The target is an RNA polymerase sigma factor from Myxococcota: MKRSTGPDLGAVAARARAGDSAARTELLRELYAVVRRHVYLTIGGGPVADDAVQETMIALYRGLDGFRGEASPKTWAITIASRTARRMRRREGRQVPTEEIDTAVFDVDQQSAGELVMLRRALGSLTEKKRDAFVLMSIFELTAEEAGKALGTFANTAASRDRHARAELQKYFDEAGSDVATNTERETA

The starting design is a 67-residue minibinder: MSEERRKATKEFSDKYKAYMKVNAGPDDLGPLGKELAKLTPEERNALYVDVFIEYRQFLDDHPEANQ

Structure prediction before any mutation:
Amino acid sequence: MKRSTGPDLGAVAARARAGDSAARTELLRELYAVVRRHVYLTIGGGPVADDAVQETMIALYRGLDGFRGEASPKTWAITIASRTARRMRRREGRQVPTEEIDTAVFDVDQQSAGELVMLRRALGSLTEKKRDAFVLMSIFELTAEEAGKALGTFANTAASRDRHARAELQKYFDEAGSDVATNTERETA
Amino acid sequence: MSEERRKATKEFSDKYKAYMKVNAGPDDLGPLGKELAKLTPEERNALYVDVFIEYRQFLDDHPEANQ
Repeated sequence: MKRSTGPDLGAVAARARAGDSAARTELLRELYAVVRRHVYLTIGGGPVADDAVQETMIALYRGLDGFRGEASPKTWAITIASRTARRMRRREGRQVPTEEIDTAVFDVDQQSAGELVMLRRALGSLTEKKRDAFVLMSIFELTAEEAGKALGTFANTAASRDRHARAELQKYFDEAGSDVATNTERETA
Repeated sequence: MSEERRKATKEFSDKYKAYMKVNAGPDDLGPLGKELAKLTPEERNALYVDVFIEYRQFLDDHPEANQ
């Protein structure tokens, strides 16, 4: 059974590129949810994450006219979100992000919020490079080529980091008695 | 641009920035927080984006207000 994913974002993006302002708004609404979740999984919650989401949304708004559809709208947004979040993580240095989620802000129900918190904690056990690749490839389903471009590395390096992250997370959840690595993308697609 | 529009734009932006802070609870925002708490997460998401787009369009049309 195919998961429900909301409107066909490719068609919405095509209308937005043709000047349809309602389609622009609809596209940005859909991408906002994706961006918030990606940023949370990459750098946790808190003021730095809030800033990363806002900067990403500004970049999407300004770049929408130049988006030619060579990648899916989600891939485009995630690429920008990843670069922005990682840049802000580096600027903030040793800030410890919160792993807790504010359900009033993160457009999720309580069950989904609990799953995101558990996943975020598990991701905290990985190195940043492995975490970044895993979030892009295993959670958001970017190809190795797309993830490599977003990370500024070779596709094979991104794939290797993702593979190692999956193995480490499997161990993490075997020891803790849960399986987070398979849940997120199947529920939100 | 009229003084009224400039003032309204700044108040709008300030309120929305406060709403967008993930650590602010409904009580921290006073009456606005109570109204926002009545919305579903989808409705708050849509509100953010609608206000965000309106504000960005305003800044594009009035570059002096971006100071």

The site lies on the target's helices. It includes the hydrophobic L28, M57 and I58, the aromatic Y32 and Y61, the polar T25 and Q54, the basic R29, R36 and R62, and the acidic D50 and D51. The binder initially meets it mainly through helix 3. Every structure and outcome here comes from calculation, and no affinity has been measured.

What does Y16R+R56Q do to the starting design? The binder's Y16, in helix 1, has no steady target contact, while its R56, in helix 3, rests against target I58 and Y61, near the like-charged R62.

Predicted affinity rises sharply, and this becomes the working design. R16 forms a salt bridge with target D51 and hydrogen bonds to Q54 and the D50 backbone, while Q56 still lies against Y61. Added attraction and relieved repulsion may both contribute.

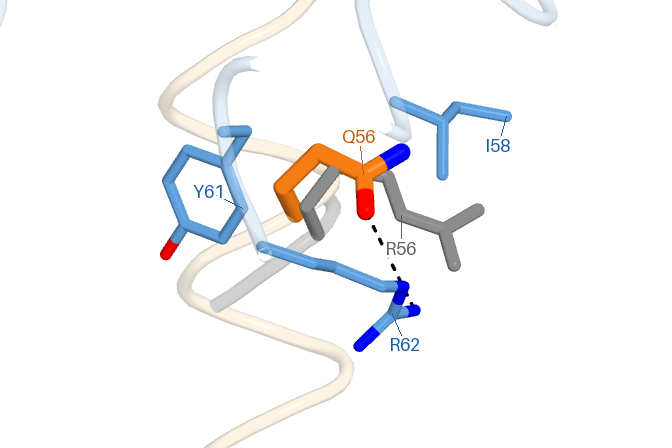
R56Q beside target I58, Y61 and R62, with the old side chain gray, the new one orange and target residues blue. Only one of the repeated predictions is pictured each time, with dashes for its possible hydrogen bonds; a bond that most other predictions lack is treated as absent in the text.

How does P41F+D60F fare? Both positions are in helix 3. In the working design P41 has no lasting contact, and D60 hydrogen bonds to target Y61.

The calculation strongly disfavors the pair, which is dropped. F41 settles against target R36 and the stretch from A104 to D107, but F60 finds no steady partner. Losing the Y61 hydrogen bond may outweigh the added packing, or the new ring at 41 may itself be unhelpful.

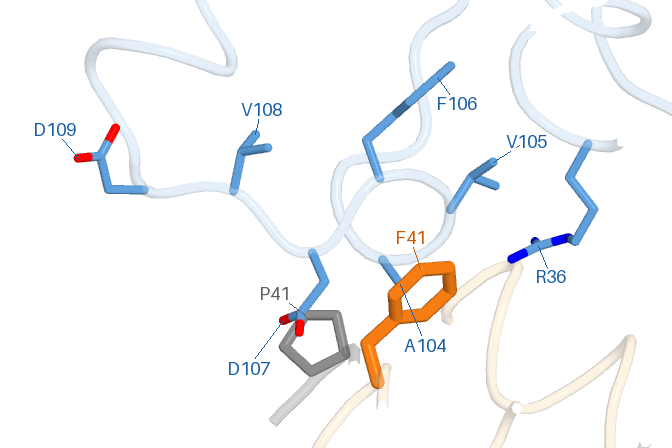
P41F with target R36 and A104 through D109.

What comes of M20R+L47K? M20, in helix 1, lies against target D50, and L47, in helix 3, has no regular partner on the target.

Predicted affinity rises, and both edits are kept. R20 reaches along target G46, P47 and D50 to a salt bridge with E100, and binder N23 gains backbone hydrogen bonds with target T103. K47 stays out of contact. The extra contacts suggest position 20 is responsible, though neither edit is tested alone.

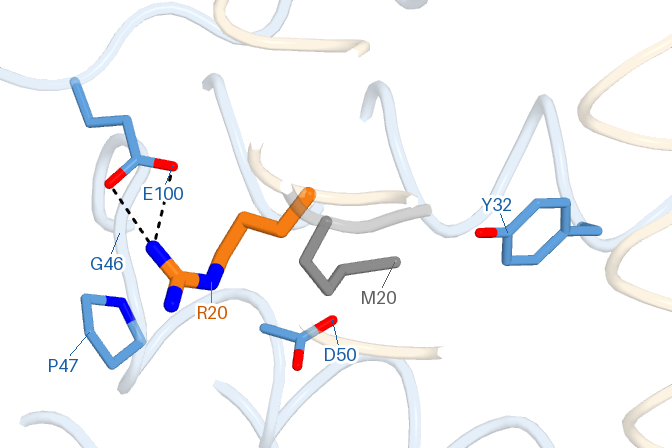
M20R with target Y32, G46, P47, D50 and E100.

What happens with R16N+N23Y, both in helix 1? R16 currently forms salt bridges with target D50 and D51 and leans on Q54. N23 has backbone hydrogen bonds with target T103 and touches A104.

Predicted affinity falls steeply, so the working design stands. N16 hydrogen bonds only to target Q54, Y23 merely grazes D102 and T103, and binder R20 loses its bridge to E100. Short, neutral asparagine probably cannot replace arginine at the acidic pair, although the tyrosine may share the cost.

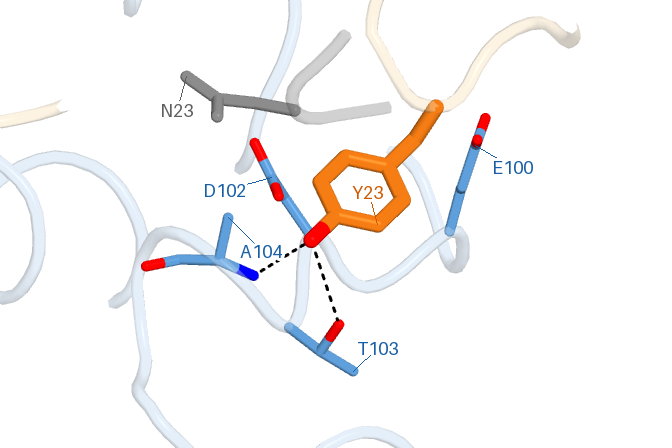
N23Y near target E100, D102, T103 and A104, with the old binder laid onto the new pose.

How does R20F compare? The arginine runs along target G46, P47 and D50 and pairs with E100.

The edit is disfavored by the calculation and set aside. F20 touches only target D50, and the neighboring R16 loses its salt bridge to that residue. A rigid, nonpolar ring seems poorly suited to this acidic surface.

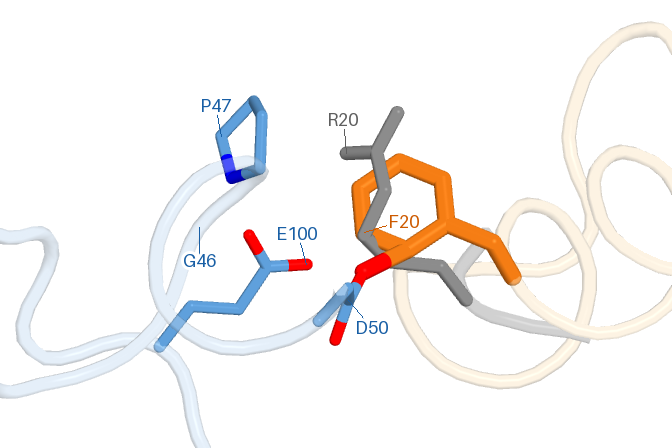
R20F with target G46, P47, D50 and E100.

What is the effect of F12S+Q56L? F12, in helix 1, rests on target Q54. Q56 lies against target Y61 and, in the current model, hydrogen bonds to R62.

There is a large fall in predicted affinity, and neither edit is kept. The model cannot place the binder reliably, so new contacts cannot be read. Serine removes a large packing group and leucine gives up hydrogen bonding, either of which could matter.

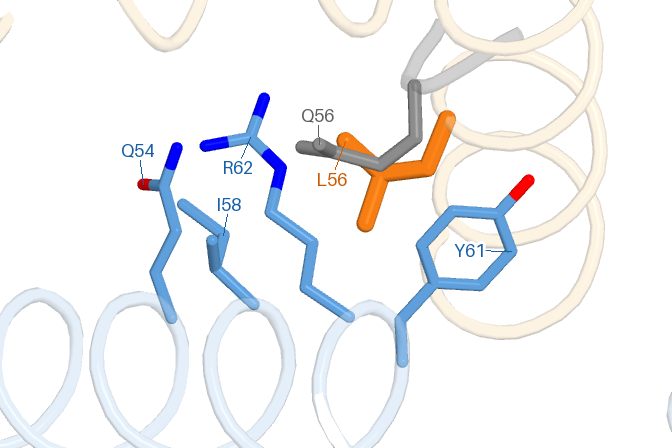
Q56L with target Q54, I58, Y61 and R62.

Where does Y48S+I53F lead? In helix 3, Y48 sits against target Y32 and hydrogen bonds to Q54, while I53 fits against T25 and L28.

The calculation heavily disfavors this variant, leaving the working design unchanged. Its position on the target is uncertain. Plausibly, serine leaves a gap beside target Y32 while phenylalanine crowds a space that suits isoleucine.

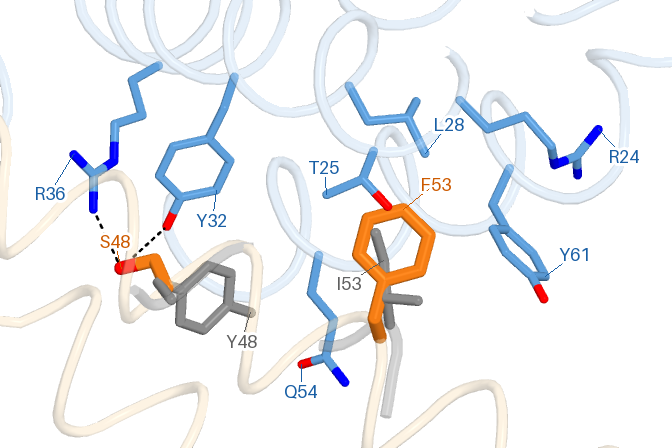
Y48S+I53F with target R24, T25, L28, Y32, R36, Q54 and Y61.

What does K15F do? This helix 1 lysine has no steady contact with the target.

The edit is favored by the calculation and joins the working design. F15 has no steady contact either, but its neighbors shift. Binder Y19 gains a hydrogen bond to target Y32, R20 moves its salt bridge from E100 to D50, and R16 trades its D50 bridge for a hydrogen bond to that residue's backbone. The benefit appears indirect, perhaps through how helix 1 sits.

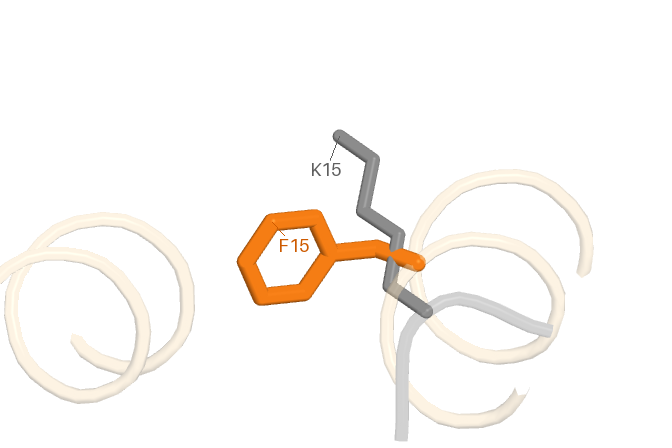
K15F, with no target residue close enough to draw.

How is V49Y+F52M received? These helix 3 residues cover the site's hydrophobic middle, V49 against target L28, R29 and Y32, and F52 against M57, I58 and Y61.

Predicted affinity falls a long way, and the pair is discarded. No dependable binding pose emerges. Tyrosine may be too large for the valine's place, and methionine may fill the ring's space poorly, but their effects cannot be separated.

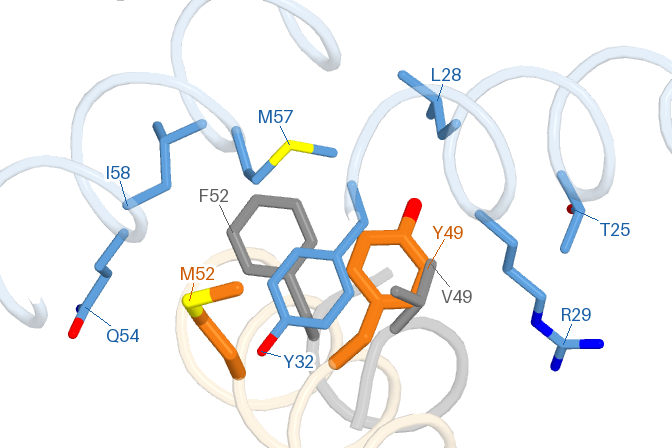
V49Y+F52M with target T25, L28, R29, Y32, Q54, M57 and I58.

What follows from R20W+N45Y? R20 now touches target D50 and forms a salt bridge with it. N45, in helix 3, rests on target Y32 and hydrogen bonds to R36.

The calculation disfavors the combination, so it goes no further. W20 still touches target D50, and Y45 spreads over Y32, A33 and R36, but both polar links vanish, as does binder R16's bond to the target D50 backbone. Aromatic bulk apparently does not make up for them.

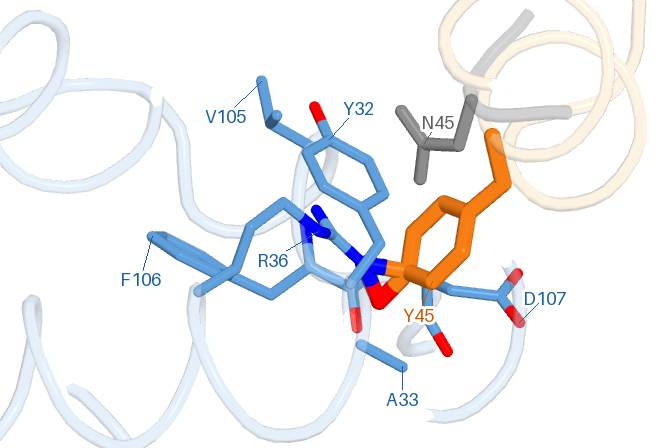
N45Y with target Y32, A33, R36, V105, F106 and D107.

How does R16N+N45I turn out? R16 engages target D51, Q54 and the D50 backbone, while N45 meets Y32 and R36.

Predicted affinity falls, and the working design is retained. N16 holds only a hydrogen bond to target Q54, and I45 keeps the Y32 contact without bonding to R36. Binder R20 swings from target D50 to D51 and Q54, which may partly compensate for the missing arginine.

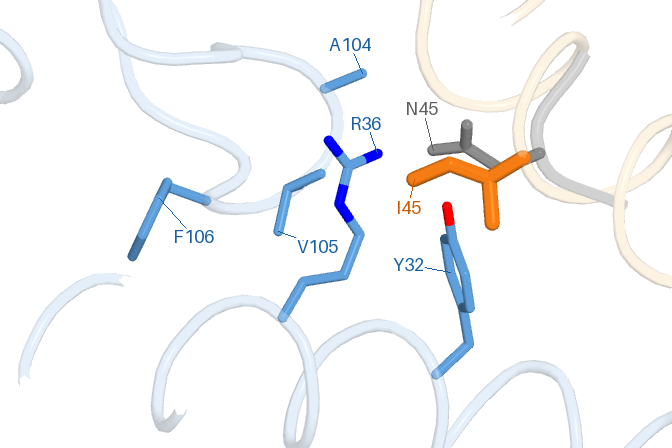
N45I with target Y32, R36, A104, V105 and F106.

What about A65S? The alanine sits in a loop near the binder's C-terminus, without a regular target partner.

Predicted affinity is essentially unchanged, and the edit is not adopted. S65 also stays off the target, as expected for a small change away from the interface. A salt bridge between binder D60 and target R62 disappears at no evident cost.

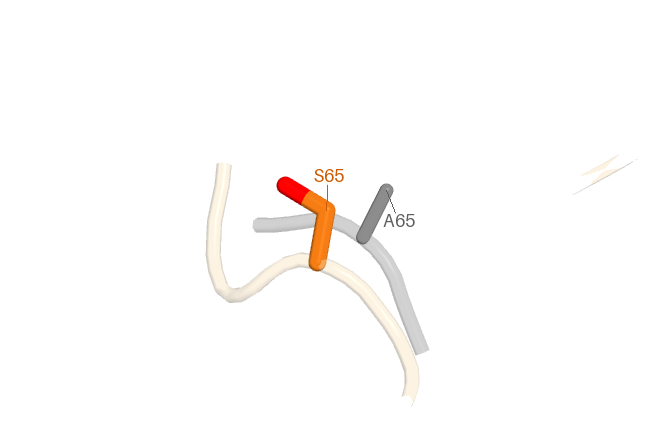
A65S, with no target residue near enough to show.

What results from R20E+P26A? R20 is paired with target D50, and P26 lies in a binder loop with no steady contact.

The pair is favored by the calculation and carried forward. E20 lies against target D50 despite their like charges, A26 stays out of contact, and the links from binder Q57 to target Y61 and binder D60 to target R62 are lost. The contacts do not explain the gain. A freer loop is one possibility, but a positive charge at position 20 is evidently not required.

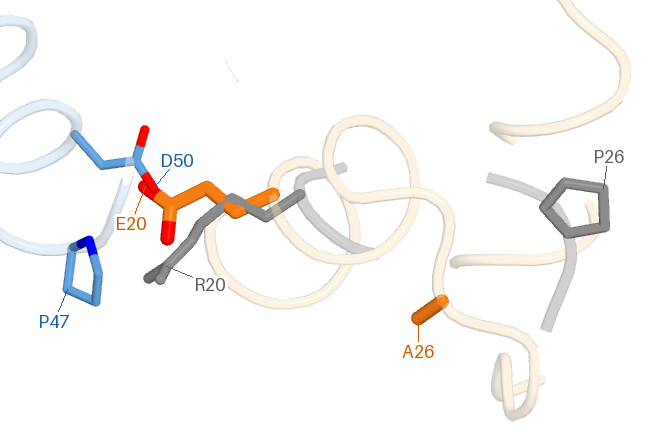
R20E+P26A with target P47 and D50.

What does R16Y change? The arginine has a salt bridge to target D51, lies against Q54, and hydrogen bonds to Q54 and the D50 backbone.

Predicted affinity falls, so arginine stays. Y16 preserves those hydrogen bonds and the packing but cannot form the salt bridge, and binder Y48 loses its bond to target Q54. This single edit suggests that positive charge beside target D51 matters, and that Y16R contributes to the first trial's gain.

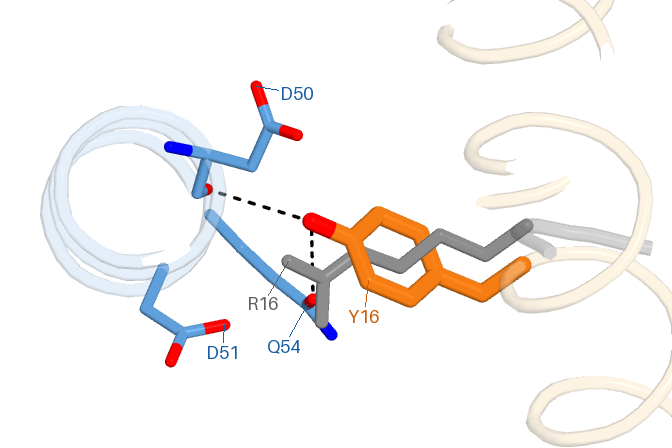
R16Y with target D50, D51 and Q54.

How does D50P+F52L perform? The binder's own D50, in helix 3, forms a salt bridge with target R29, and F52 covers target M57, I58 and Y61.

It is strongly disfavored by the calculation and left behind. P50 touches target T25 and offers R29 no charge. L52 contacts target Q54, M57 and I58 but no longer Y61, which also loses its hydrogen bond from binder D60. Proline may additionally distort the main binding helix.

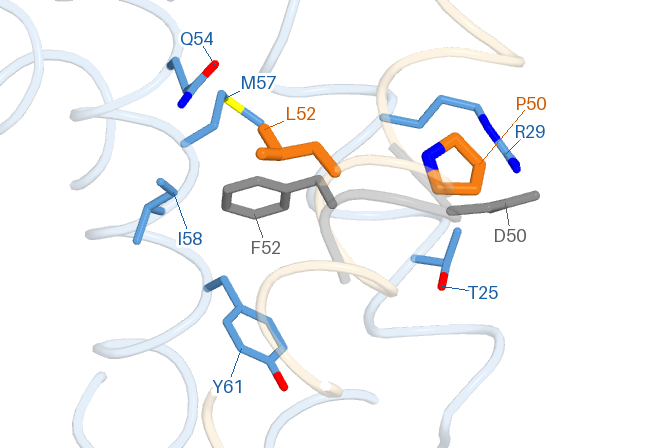
D50P+F52L with target T25, R29, Q54, M57, I58 and Y61.

What happens with E20P? The glutamate sits in helix 1, against the like-charged target D50.

Predicted affinity falls sharply, and glutamate remains. P20 hardly reaches target D50, and binder Y19 loses its hydrogen bond to target Y32. Proline lacks the backbone NH that a helix uses for hydrogen bonding, so local distortion probably outweighs any relief of repulsion.

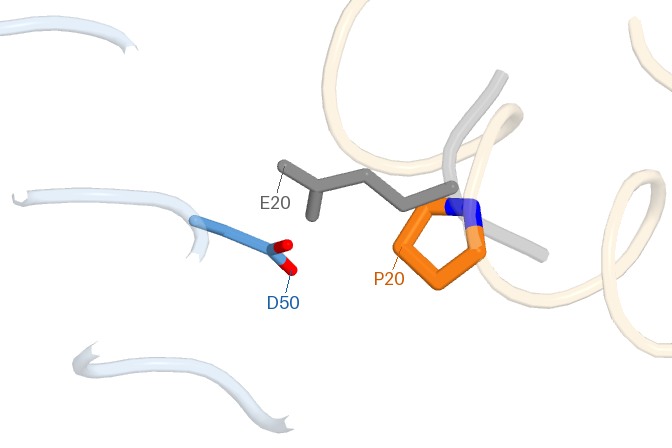
E20P beside target D50, with the old binder laid onto the new pose.

What does R16H+N45E bring? R16 contacts target D50, D51 and Q54, and N45 lies on Y32 while hydrogen bonding to R36.

The calculation disfavors it by a wide margin, and it is not kept. H16 holds on to target Q54 alone, and binder Y48 loses its bond there. E45 touches target Y32 but forms no link to R36 despite their opposite charges. Histidine is probably too short and too weakly charged to replace arginine, and glutamate may add to the loss.

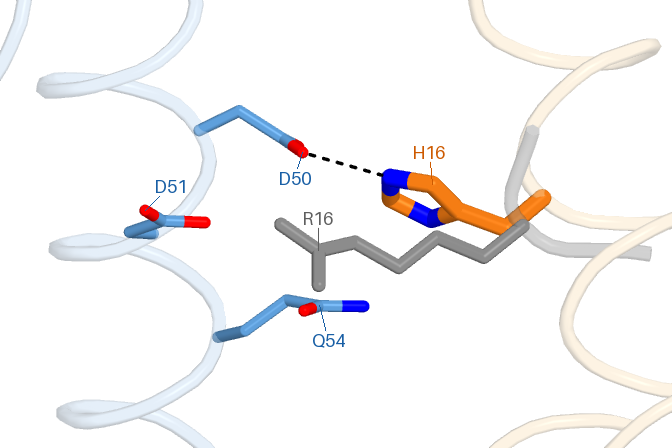
R16H with target D50, D51 and Q54.

The best design overall carries K15F+Y16R+M20E+P26A+L47K+R56Q. The calculation favors it far above the start and models its interface with confidence.

Its sequence is: MSEERRKATKEFSDFRKAYEKVNAGADDLGPLGKELAKLTPEERNAKYVDVFIEYQQFLDDHPEANQ

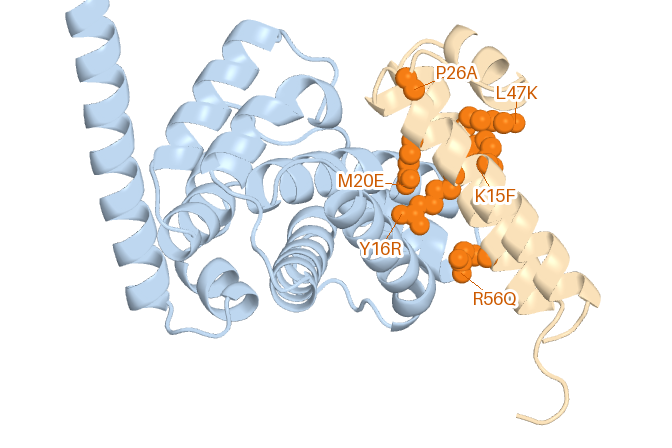
The final complex, with the target pale blue, the binder pale orange and side chains that differ from the start as orange spheres.

For this target, the predictions favor a binder whose helix 3 supplies closely fitted hydrophobic side chains: Y48 against target Y32, V49 against L28, R29 and Y32, F52 over M57, I58 and Y61, and I53 against T25 and L28. Polar residues border them, with binder N45 bonding to target R36, binder D50 pairing with target R29, and binder Q56 and D60 meeting target Y61. These positions are edited only in pairs, so their individual importance is inferred.

On helix 1, the clearest preference is for arginine at 16, long and positive enough to engage target D50, D51 and Q54 together. Phenylalanine at 15 helps without a steady contact of its own, and Y19 bonds to target Y32. Position 20 accepts a flexible polar side chain of either charge.

The calculations argue against aromatic rings at 20, proline in the contacting helices, resizing the hydrophobic residues of helix 3, and trading polar links for extra bulk. They also suggest keeping positive charge away from target R62.